A binder to this site on a DUF2487 domain-containing protein from Bacillaceae had to solve a problem of mixed chemistry. A loop bearing prolines, hydrophobic side chains and charged groups lay beside a strand and several helices, so covering the nonpolar surface also meant accommodating polar groups that would otherwise bond to water. Every statement about binding here traces back to a predicted interface, with structures and outcomes alike computed rather than measured.

Target sequence: MRWTESDIAIYEKEREYVDTAVLPLLPISMTSSVKTIVSMGEYITIISGELERQLKGRLLLMPAFTYLQSEDSETRVERLKQVEEELYKGGIKHIITLSADVDWKQSESKLSSALLWMPAIPLEHMDEQYKMETISAQVKQVLQFVTNTWQSNTNS

Starting binder, a helical miniprotein of 93 residues: MSIFDEILSQGIKGSEHKIYIAQKFNEVHEESEDKEIKRLSSNIAGLAMVGPEKKILKVIKKNLKEFKKAAKNPKFLKTLKKAIKKVKKVEKQ

In silico complex, binder last:
Amino acid sequence: MRWTESDIAIYEKEREYVDTAVLPLLPISMTSSVKTIVSMGEYITIISGELERQLKGRLLLMPAFTYLQSEDSETRVERLKQVEEELYKGGIKHIITLSADVDWKQSESKLSSALLWMPAIPLEHMDEQYKMETISAQVKQVLQFVTNTWQSNTNS
Amino acid sequence: MSIFDEILSQGIKGSEHKIYIAQKFNEVHEESEDKEIKRLSSNIAGLAMVGPEKKILKVIKKNLKEFKKAAKNPKFLKTLKKAIKKVKKVEKQ
């Protein structure tokens, strides 16, 4: 499910079955490493979109959490925690944060969400067959993590 | 807790080599202005993350003329040599 009027109308009827939110973490910079920062966001957006497409009905893909690359770590963590709290209040049980920014790995223990970090692969110049293969396999790896998270919380 | 930590917990061979290879070719891609070096670097970086490491050697062999030309760039050559060495190490295990 996506952050749209039509999907939210379904979500409100199906709340107990939609227990997982995916929150993309997208950096912004206009001054340094701009192309690398854009590549991080582009890659995570593509992966999160394909993940939602395969897991429709159990997954809510949130609007991106955007942050300045220059924003200090404590400020961005506190802002992200507020989004996490809102999602839990709404009945979400599992929050998965997606990032290609290594700075989030240093803050992982401060988050209540499960951080999925991956290096961004620059897709602009990549051959189309390898691009499709890379995205498909990366999404499969994320699916394995998501399903493992669901199994761990069933107390089996 | 990263997706690569999850892969390692499942006992998937060569996961640290995959991350290393991908990150190093991302650096070559970022620093180069040559579109062919960028293309070859991103192809290898993507394959390192998702495929068996031996596929890197297969792709190099299939495109040997292009890789030899790109290897005139010193950083690309150095990175390529390191990647081949790591792939051969994993195959030996």

Each candidate was made from the best design so far, called the parent, and its replacements were carried forward only if it outranked that parent.

The first candidate combined I19E, V50I and E91K. Binder Val50, in helix 3, rested against target Glu133, Thr134 and Ala137, while Ile19 and Glu91 had no consistent partners. With these replacements in place, predicted binding was weaker than for the parent. Ile50 kept the same neighbours, and Glu19 formed a salt bridge with target Lys105 and met Trp117. However, the binder shifted and lost contacts with target Thr36 and Ile121, which may have outweighed the new charge pair.

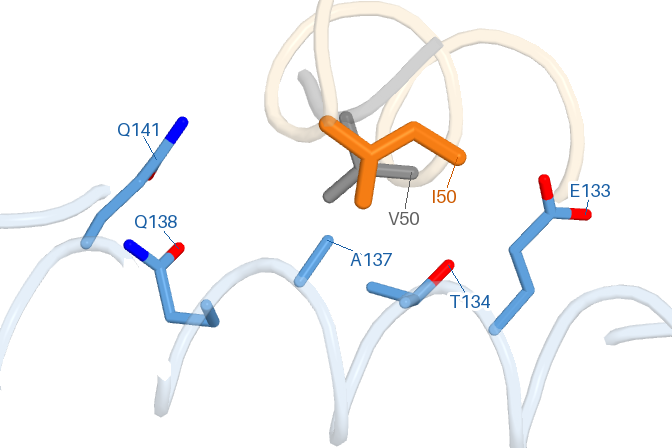
V50I beside target Glu133, Thr134 and Ala137, with the old side chain gray, the new one orange and target residues blue. Each close-up shows one of several predicted models, with close polar atoms joined by dashes; the text counts only contacts that most of the models share.

Next came M1W, A45F and K55N. Binder Met1 had no regular contact, Ala45 in helix 3 touched target Ile121, and Lys55 in helix 4 paired with target Glu133. This form was predicted to perform on a par with the parent. Phe45 covered target Ile121 and Pro122, Trp1 grazed Val102 and Lys105, and Asn55 gave up the salt bridge. The pose moved, exchanging hydrogen bonds from helix 2 for contacts elsewhere, so gains and losses perhaps cancelled.

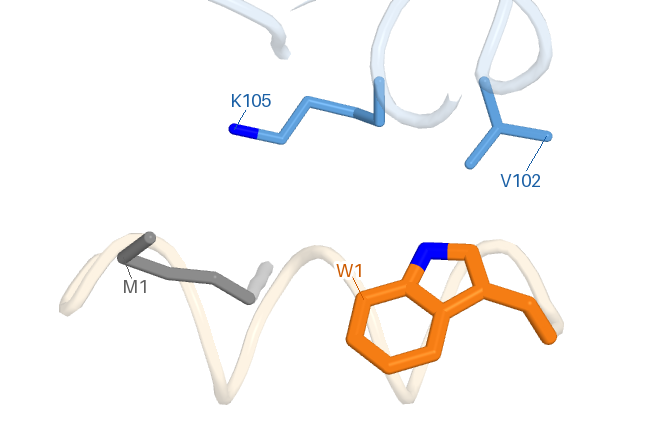
M1W near target Val102 and Lys105, with the old binder laid onto the new pose.

F4L and E6R altered two unengaged positions in helix 1, while the accompanying R39E replaced a helix 3 arginine that lay against target His125 and formed a salt bridge with Asp127. Given these, the binder was expected to bind far worse. No reliable pose emerged. Repulsion between Glu39 and target Asp127 was a plausible cause, although the other replacements could have contributed.

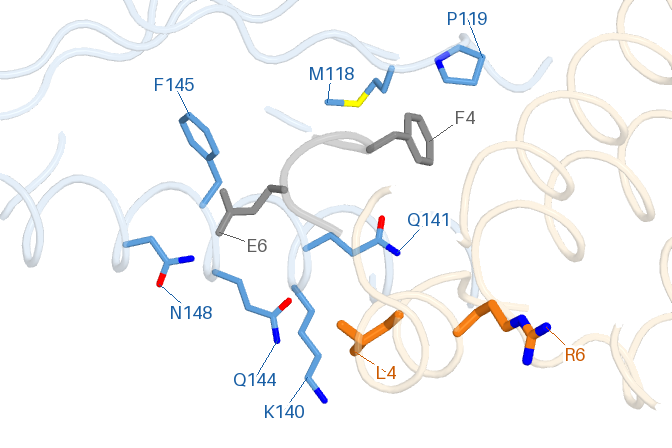
F4L and E6R laid onto the parent's pose, near target Met118, Pro119, Gln141 and Phe145.

H29Y and E30Y changed neighbours in helix 2, where His29 touched target Pro122 and Glu30 hydrogen-bonded to target Thr36. The computed effect was a tighter hold, and this candidate became the parent. Tyr29 reached target Pro122 and His125, while Tyr30 lay across target Lys35, Thr36, Ser39 and Pro122 and hydrogen-bonded to Ser39. Tyrosine probably suited this patch because its ring can cover proline while its hydroxyl serves polar neighbours, but neither replacement was tested alone.

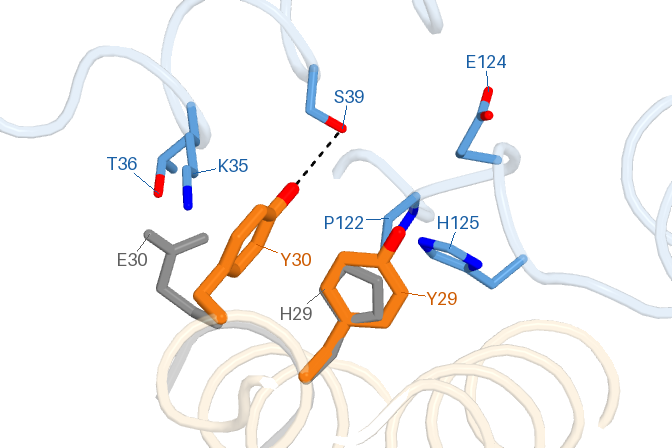
H29Y and E30Y among target Lys35, Thr36, Ser39, Pro122 and His125.

K38S and N43I both fell in helix 3. Binder Lys38 leaned on target His125, and Asn43 touched target Tyr130 and hydrogen-bonded to both the backbone and side chain of Asp127. The pair greatly worsened modelled binding. Ser38 still met His125 and Ile43 still met Tyr130, but the bonds to Asp127 vanished, along with several other helix 3 contacts. Isoleucine's inability to form side-chain hydrogen bonds seemed the likeliest explanation.

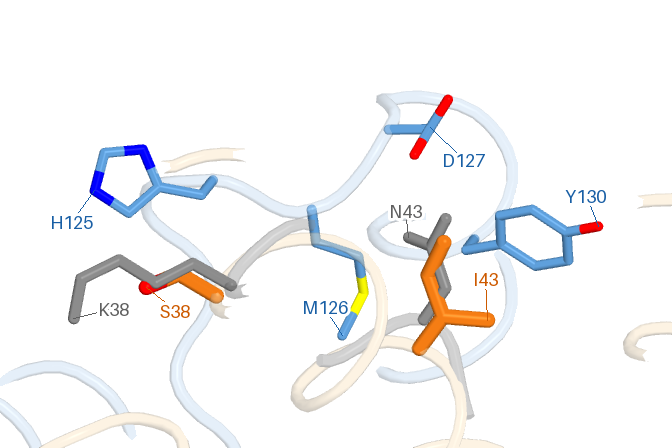
N43I and K38S beside target His125, Met126, Asp127 and Tyr130.

L8D was paired with G46Y. Binder Leu8 made no lasting contact, and Gly46, in helix 3, only brushed target Ile121, Met126 and Thr134. With both in place, predicted binding was far weaker than for the parent. The complex could not be modelled with confidence. Tyrosine may have been too large for the space over the glycine, or aspartate may have disturbed the binder's own packing.

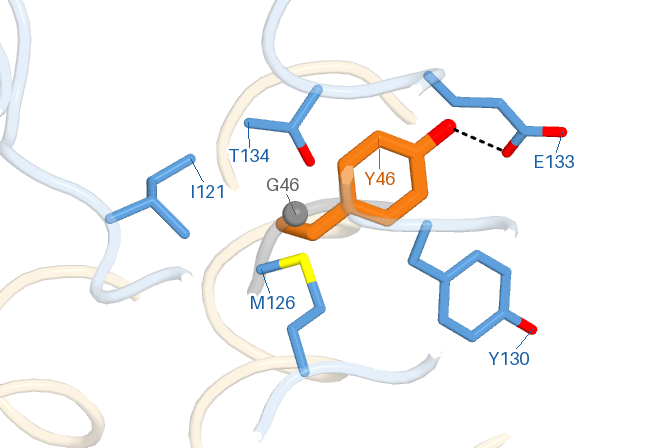
G46Y near target Ile121, Met126, Tyr130 and Thr134.

Another candidate carried F4Y, A22I and R39L. In this parent, binder Phe4 touched target Phe145, Ala22 skimmed target Ile121, and Arg39 held target His125 and Asp127. This form performed far worse in the prediction. Tyr4 and Ile22 both settled on target Pro119, which binder Met49 left, and Leu39 met target Met126. The new nonpolar contacts apparently could not make up for the missing salt bridge.

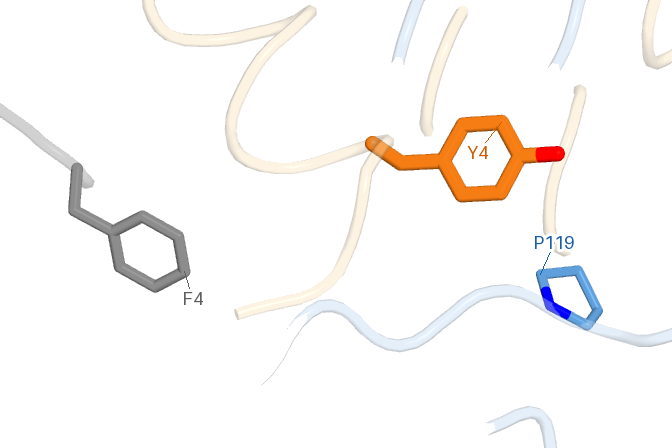
F4Y beside target Pro119, with the old binder laid onto the new pose.

N26L and V50M replaced a helix 2 asparagine bonded to the backbone of target Ala120 and the valine lying on target Thr134 and Ala137. Given these, the binder was expected to bind about as before. Leu26 touched target Pro122 and Met50 added target Glu133, but binder Tyr30 left Pro122, and Ala45 and Met49 left target Ile121. Packing seemed to have been redistributed without net benefit.

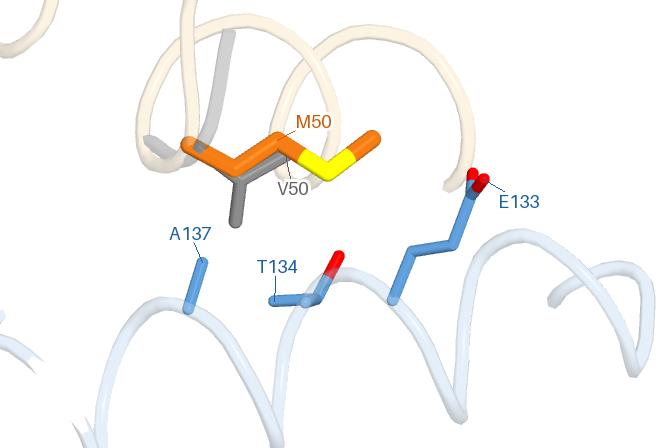
V50M against target Glu133, Thr134 and Ala137.

A22S and R39G revisited the binder alanine near target Ile121 and the arginine paired with target Asp127. The computed hold was far looser, and no dependable pose was found. Glycine could not supply the salt bridge and may also have destabilized helix 3, while the serine's share remained unknown.

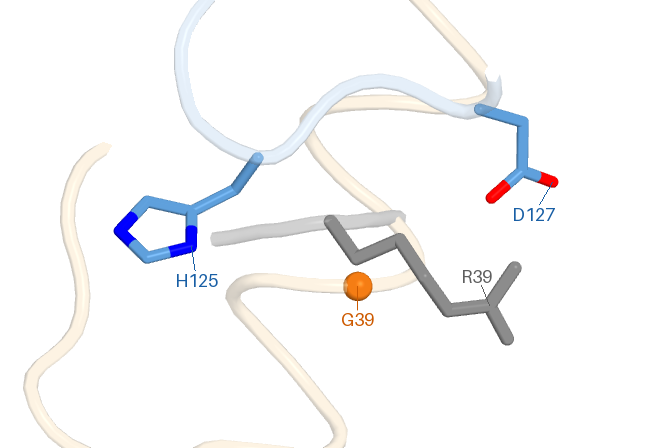
R39G laid onto the parent's pose, beside target His125 and Asp127.

I7L, Y30F and S42N came together. Binder Ile7 touched target Phe145, Tyr30 covered the patch around its hydrogen-bond partner, target Ser39, and Ser42 in helix 3 met target Met126. The set sharply worsened predicted binding and left the binder's placement uncertain. Loss of the tyrosine hydroxyl or a poor fit of asparagine against the loop could have been responsible, but there were no contacts from which to judge.

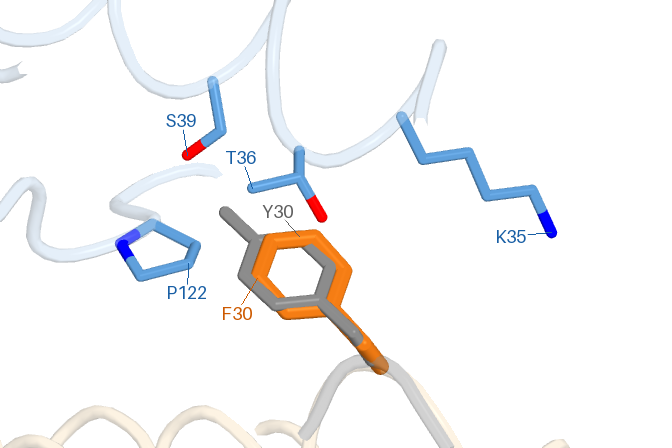
Y30F near target Lys35, Thr36, Ser39 and Pro122.

E6L and N26I replaced binder Glu6, which had no stable partner, and Asn26, with its bond to the backbone of target Ala120. With these in place, predicted binding was stronger, and the candidate became the parent. Leu6 lay against target Gln141 and Phe145, and Ile26 against target Ile121 and Pro122. The pose shifted, shedding some contacts but letting the backbone of binder Met1 hydrogen-bond to target Glu108 and to the backbones of Leu115 and Trp117. Both the added hydrophobic cover and this pairing with the strand probably helped.

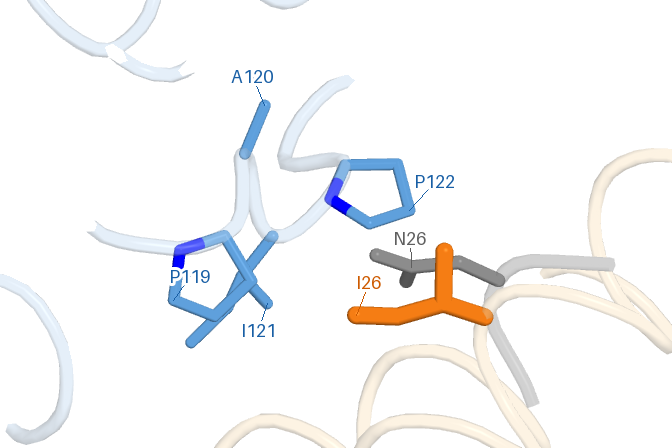
N26I beside target Pro119, Ala120, Ile121 and Pro122.

I26N and Y30E returned two positions to their starting residues. Binder Ile26 had covered target Ile121 and Pro122, and Tyr30 had touched target Thr36 and Pro122 while bonding to Ser39. This form was predicted to perform far worse than the parent. Asn26 hardly reached the loop and did not recover its hydrogen bond, and Glu30 found no steady partner. Together, these helix 2 positions appeared to carry a substantial part of the interface.

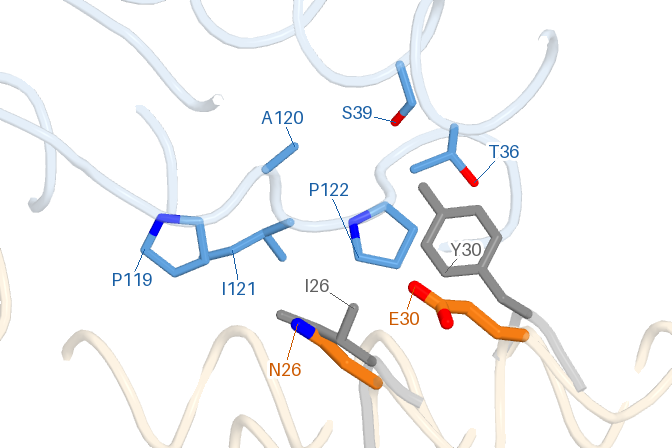
I26N and Y30E near target Thr36, Ser39, Ala120, Ile121 and Pro122.

R39H and V50E changed the binder arginine at target His125 and Asp127 and the valine at target Glu133, Thr134 and Ala137. Given both, the binder was expected to bind worse. His39 hydrogen-bonded to Asp127 and the backbone of His125, perhaps partly substituting for the salt bridge. Glu50 brought a negative charge close to target Glu133, which probably added a penalty.

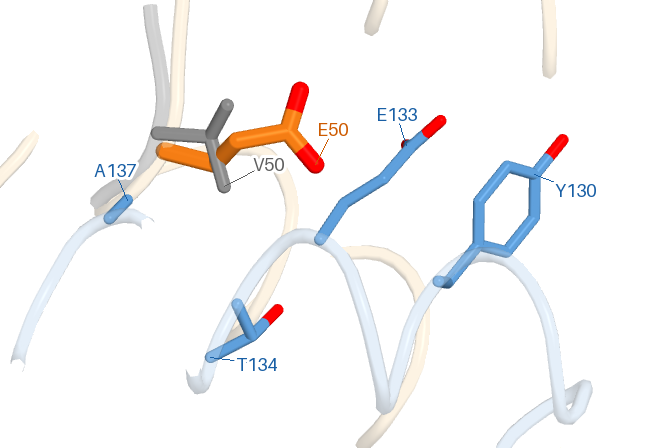
V50E among target Tyr130, Glu133, Thr134 and Ala137.

K35R and S42P followed, in helix 3, where binder Lys35 touched target His125 and Ser42 touched target Pro122 and Met126. The computed hold was neither appreciably tighter nor looser. Arg35 disengaged, Pro42 sat against target Pro122 and His125, and binder Tyr29 gained a hydrogen bond to His125 as Lys38 and Arg39 drew away from it. Proline often strains a helix, but any such cost may have been offset by the rearranged contacts.

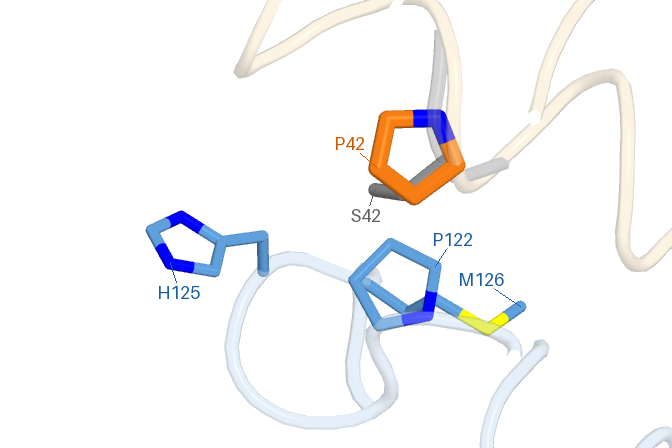
S42P beside target Pro122, His125 and Met126.

Q10T and L47Y replaced a helix 1 glutamine hydrogen-bonded to target Gln141 and a helix 3 leucine resting on target Tyr130. The pair worsened modelled binding. Tyr47 stayed on Tyr130, but Thr10 met target Trp117 in a shifted pose, and binder Met1 lost its bonds to target Glu108, Leu115 and Trp117. Detachment of the amino terminus from the strand was the likely cost, though either replacement could have triggered it.

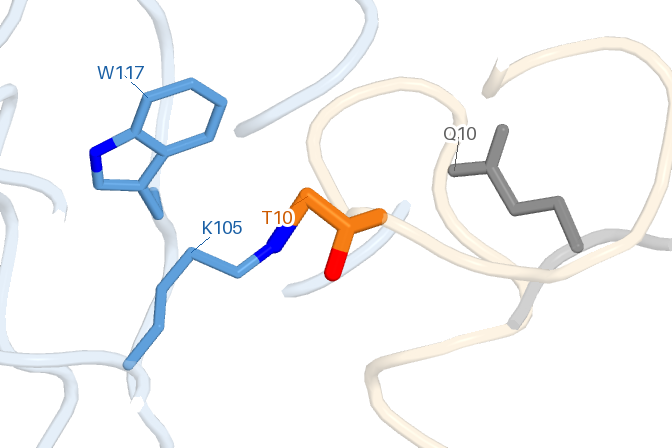
Q10T near target Lys105 and Trp117, with the old binder laid onto the new pose.

R39L and V50M were then combined, at the binder arginine paired with target Asp127 and the valine over target Glu133, Thr134 and Ala137. With these in place, predicted binding was far weaker. Leu39 scarcely reached target His125 and Asp127, while Met50 lay on target Tyr130, Glu133 and Thr134. Because V50M had been tolerated alongside N26L, the lost salt bridge was the stronger suspect.

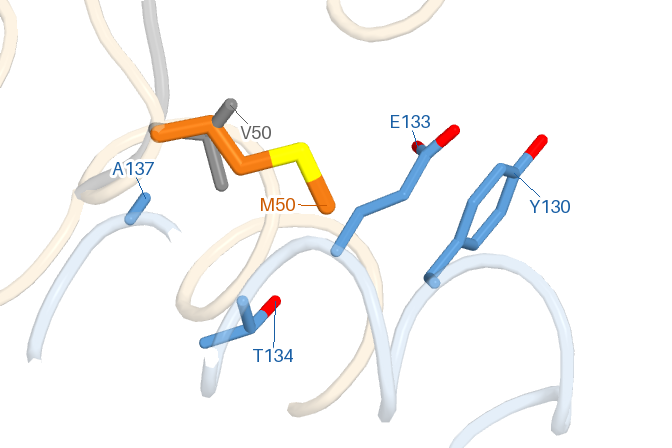
V50M beside target Tyr130, Glu133, Thr134 and Ala137.

K18M, K35E and I56T spanned helices 2, 3 and 4. Of the old binder residues, only Lys35 consistently touched the target, at His125. This form was predicted to perform far better than the parent and was kept. Glu35 hydrogen-bonded to His125, as did binder Tyr29, and Ser42 bonded to the backbone of target Met126, although Ile26 lost its loop contacts. A carboxylate plausibly suited the histidine better than lysine had. Met18 stayed clear of the target and Thr56 only grazed target Glu133, so contacts did not explain any contribution they made.

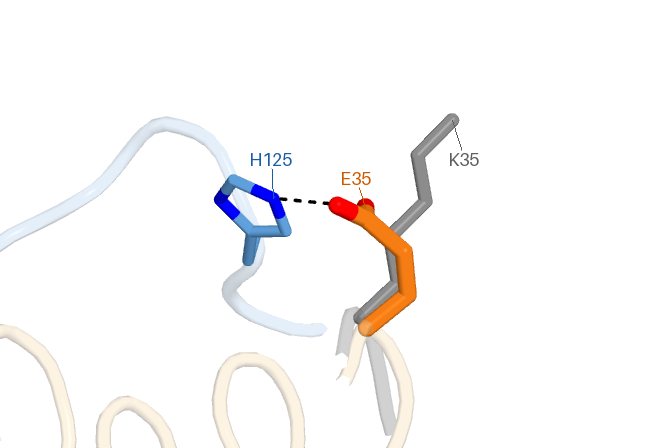
K35E beside target His125.

That candidate was the best overall, with a confidently modelled interface and predicted binding far better than that of the start. It carried E6L, K18M, N26I, H29Y, E30Y, K35E and I56T.

Final binder: MSIFDLILSQGIKGSEHMIYIAQKFIEVYYESEDEEIKRLSSNIAGLAMVGPEKKTLKVIKKNLKEFKKAAKNPKFLKTLKKAIKKVKKVEKQ

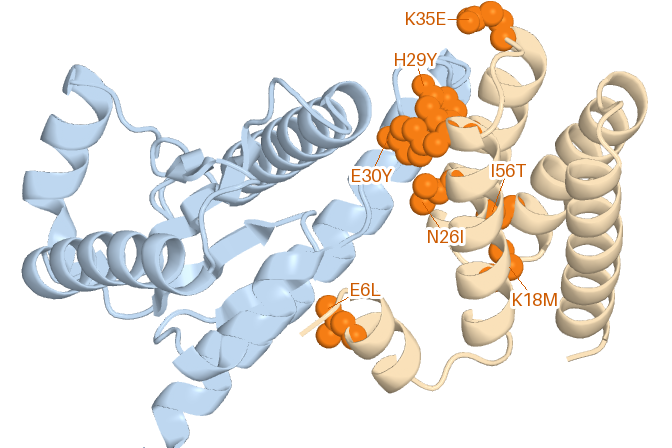
The whole final complex, with the target pale blue, the binder pale orange and side chains that differ from the start as orange spheres.

The predictions favored, most consistently, polar partners for the target loop from His125 to Asp127. On the binder, these were arginine at 39 for the salt bridge, asparagine at 43 for hydrogen bonds to Asp127, and glutamate at 35 facing His125. Every candidate that replaced Arg39 ranked lower, although each also carried other changes. Binder position 42 accepted serine or, in one combination, proline.

Around that centre, the predictions favored tyrosines at binder positions 29 and 30, facing target Pro122, His125 and Ser39. Leucine at 6, against target Gln141 and Phe145, was favored jointly with isoleucine at 26, in a pose where the binder's amino-terminal backbone paired with target Leu115 and Trp117 and Gln10 bonded to target Gln141. Nonpolar binder residues Leu47, Met49, Val50 and Val59 covered target Ile121, Tyr130 and Ala137.

The predictions argued against removing the partners of target Asp127 or pulling the binder's amino terminus off the strand. With less certainty, since no replacement was tested alone, they also disfavored a bulky residue at binder position 46, an acid at 50 beside target Glu133, and the loss of tyrosine at 30.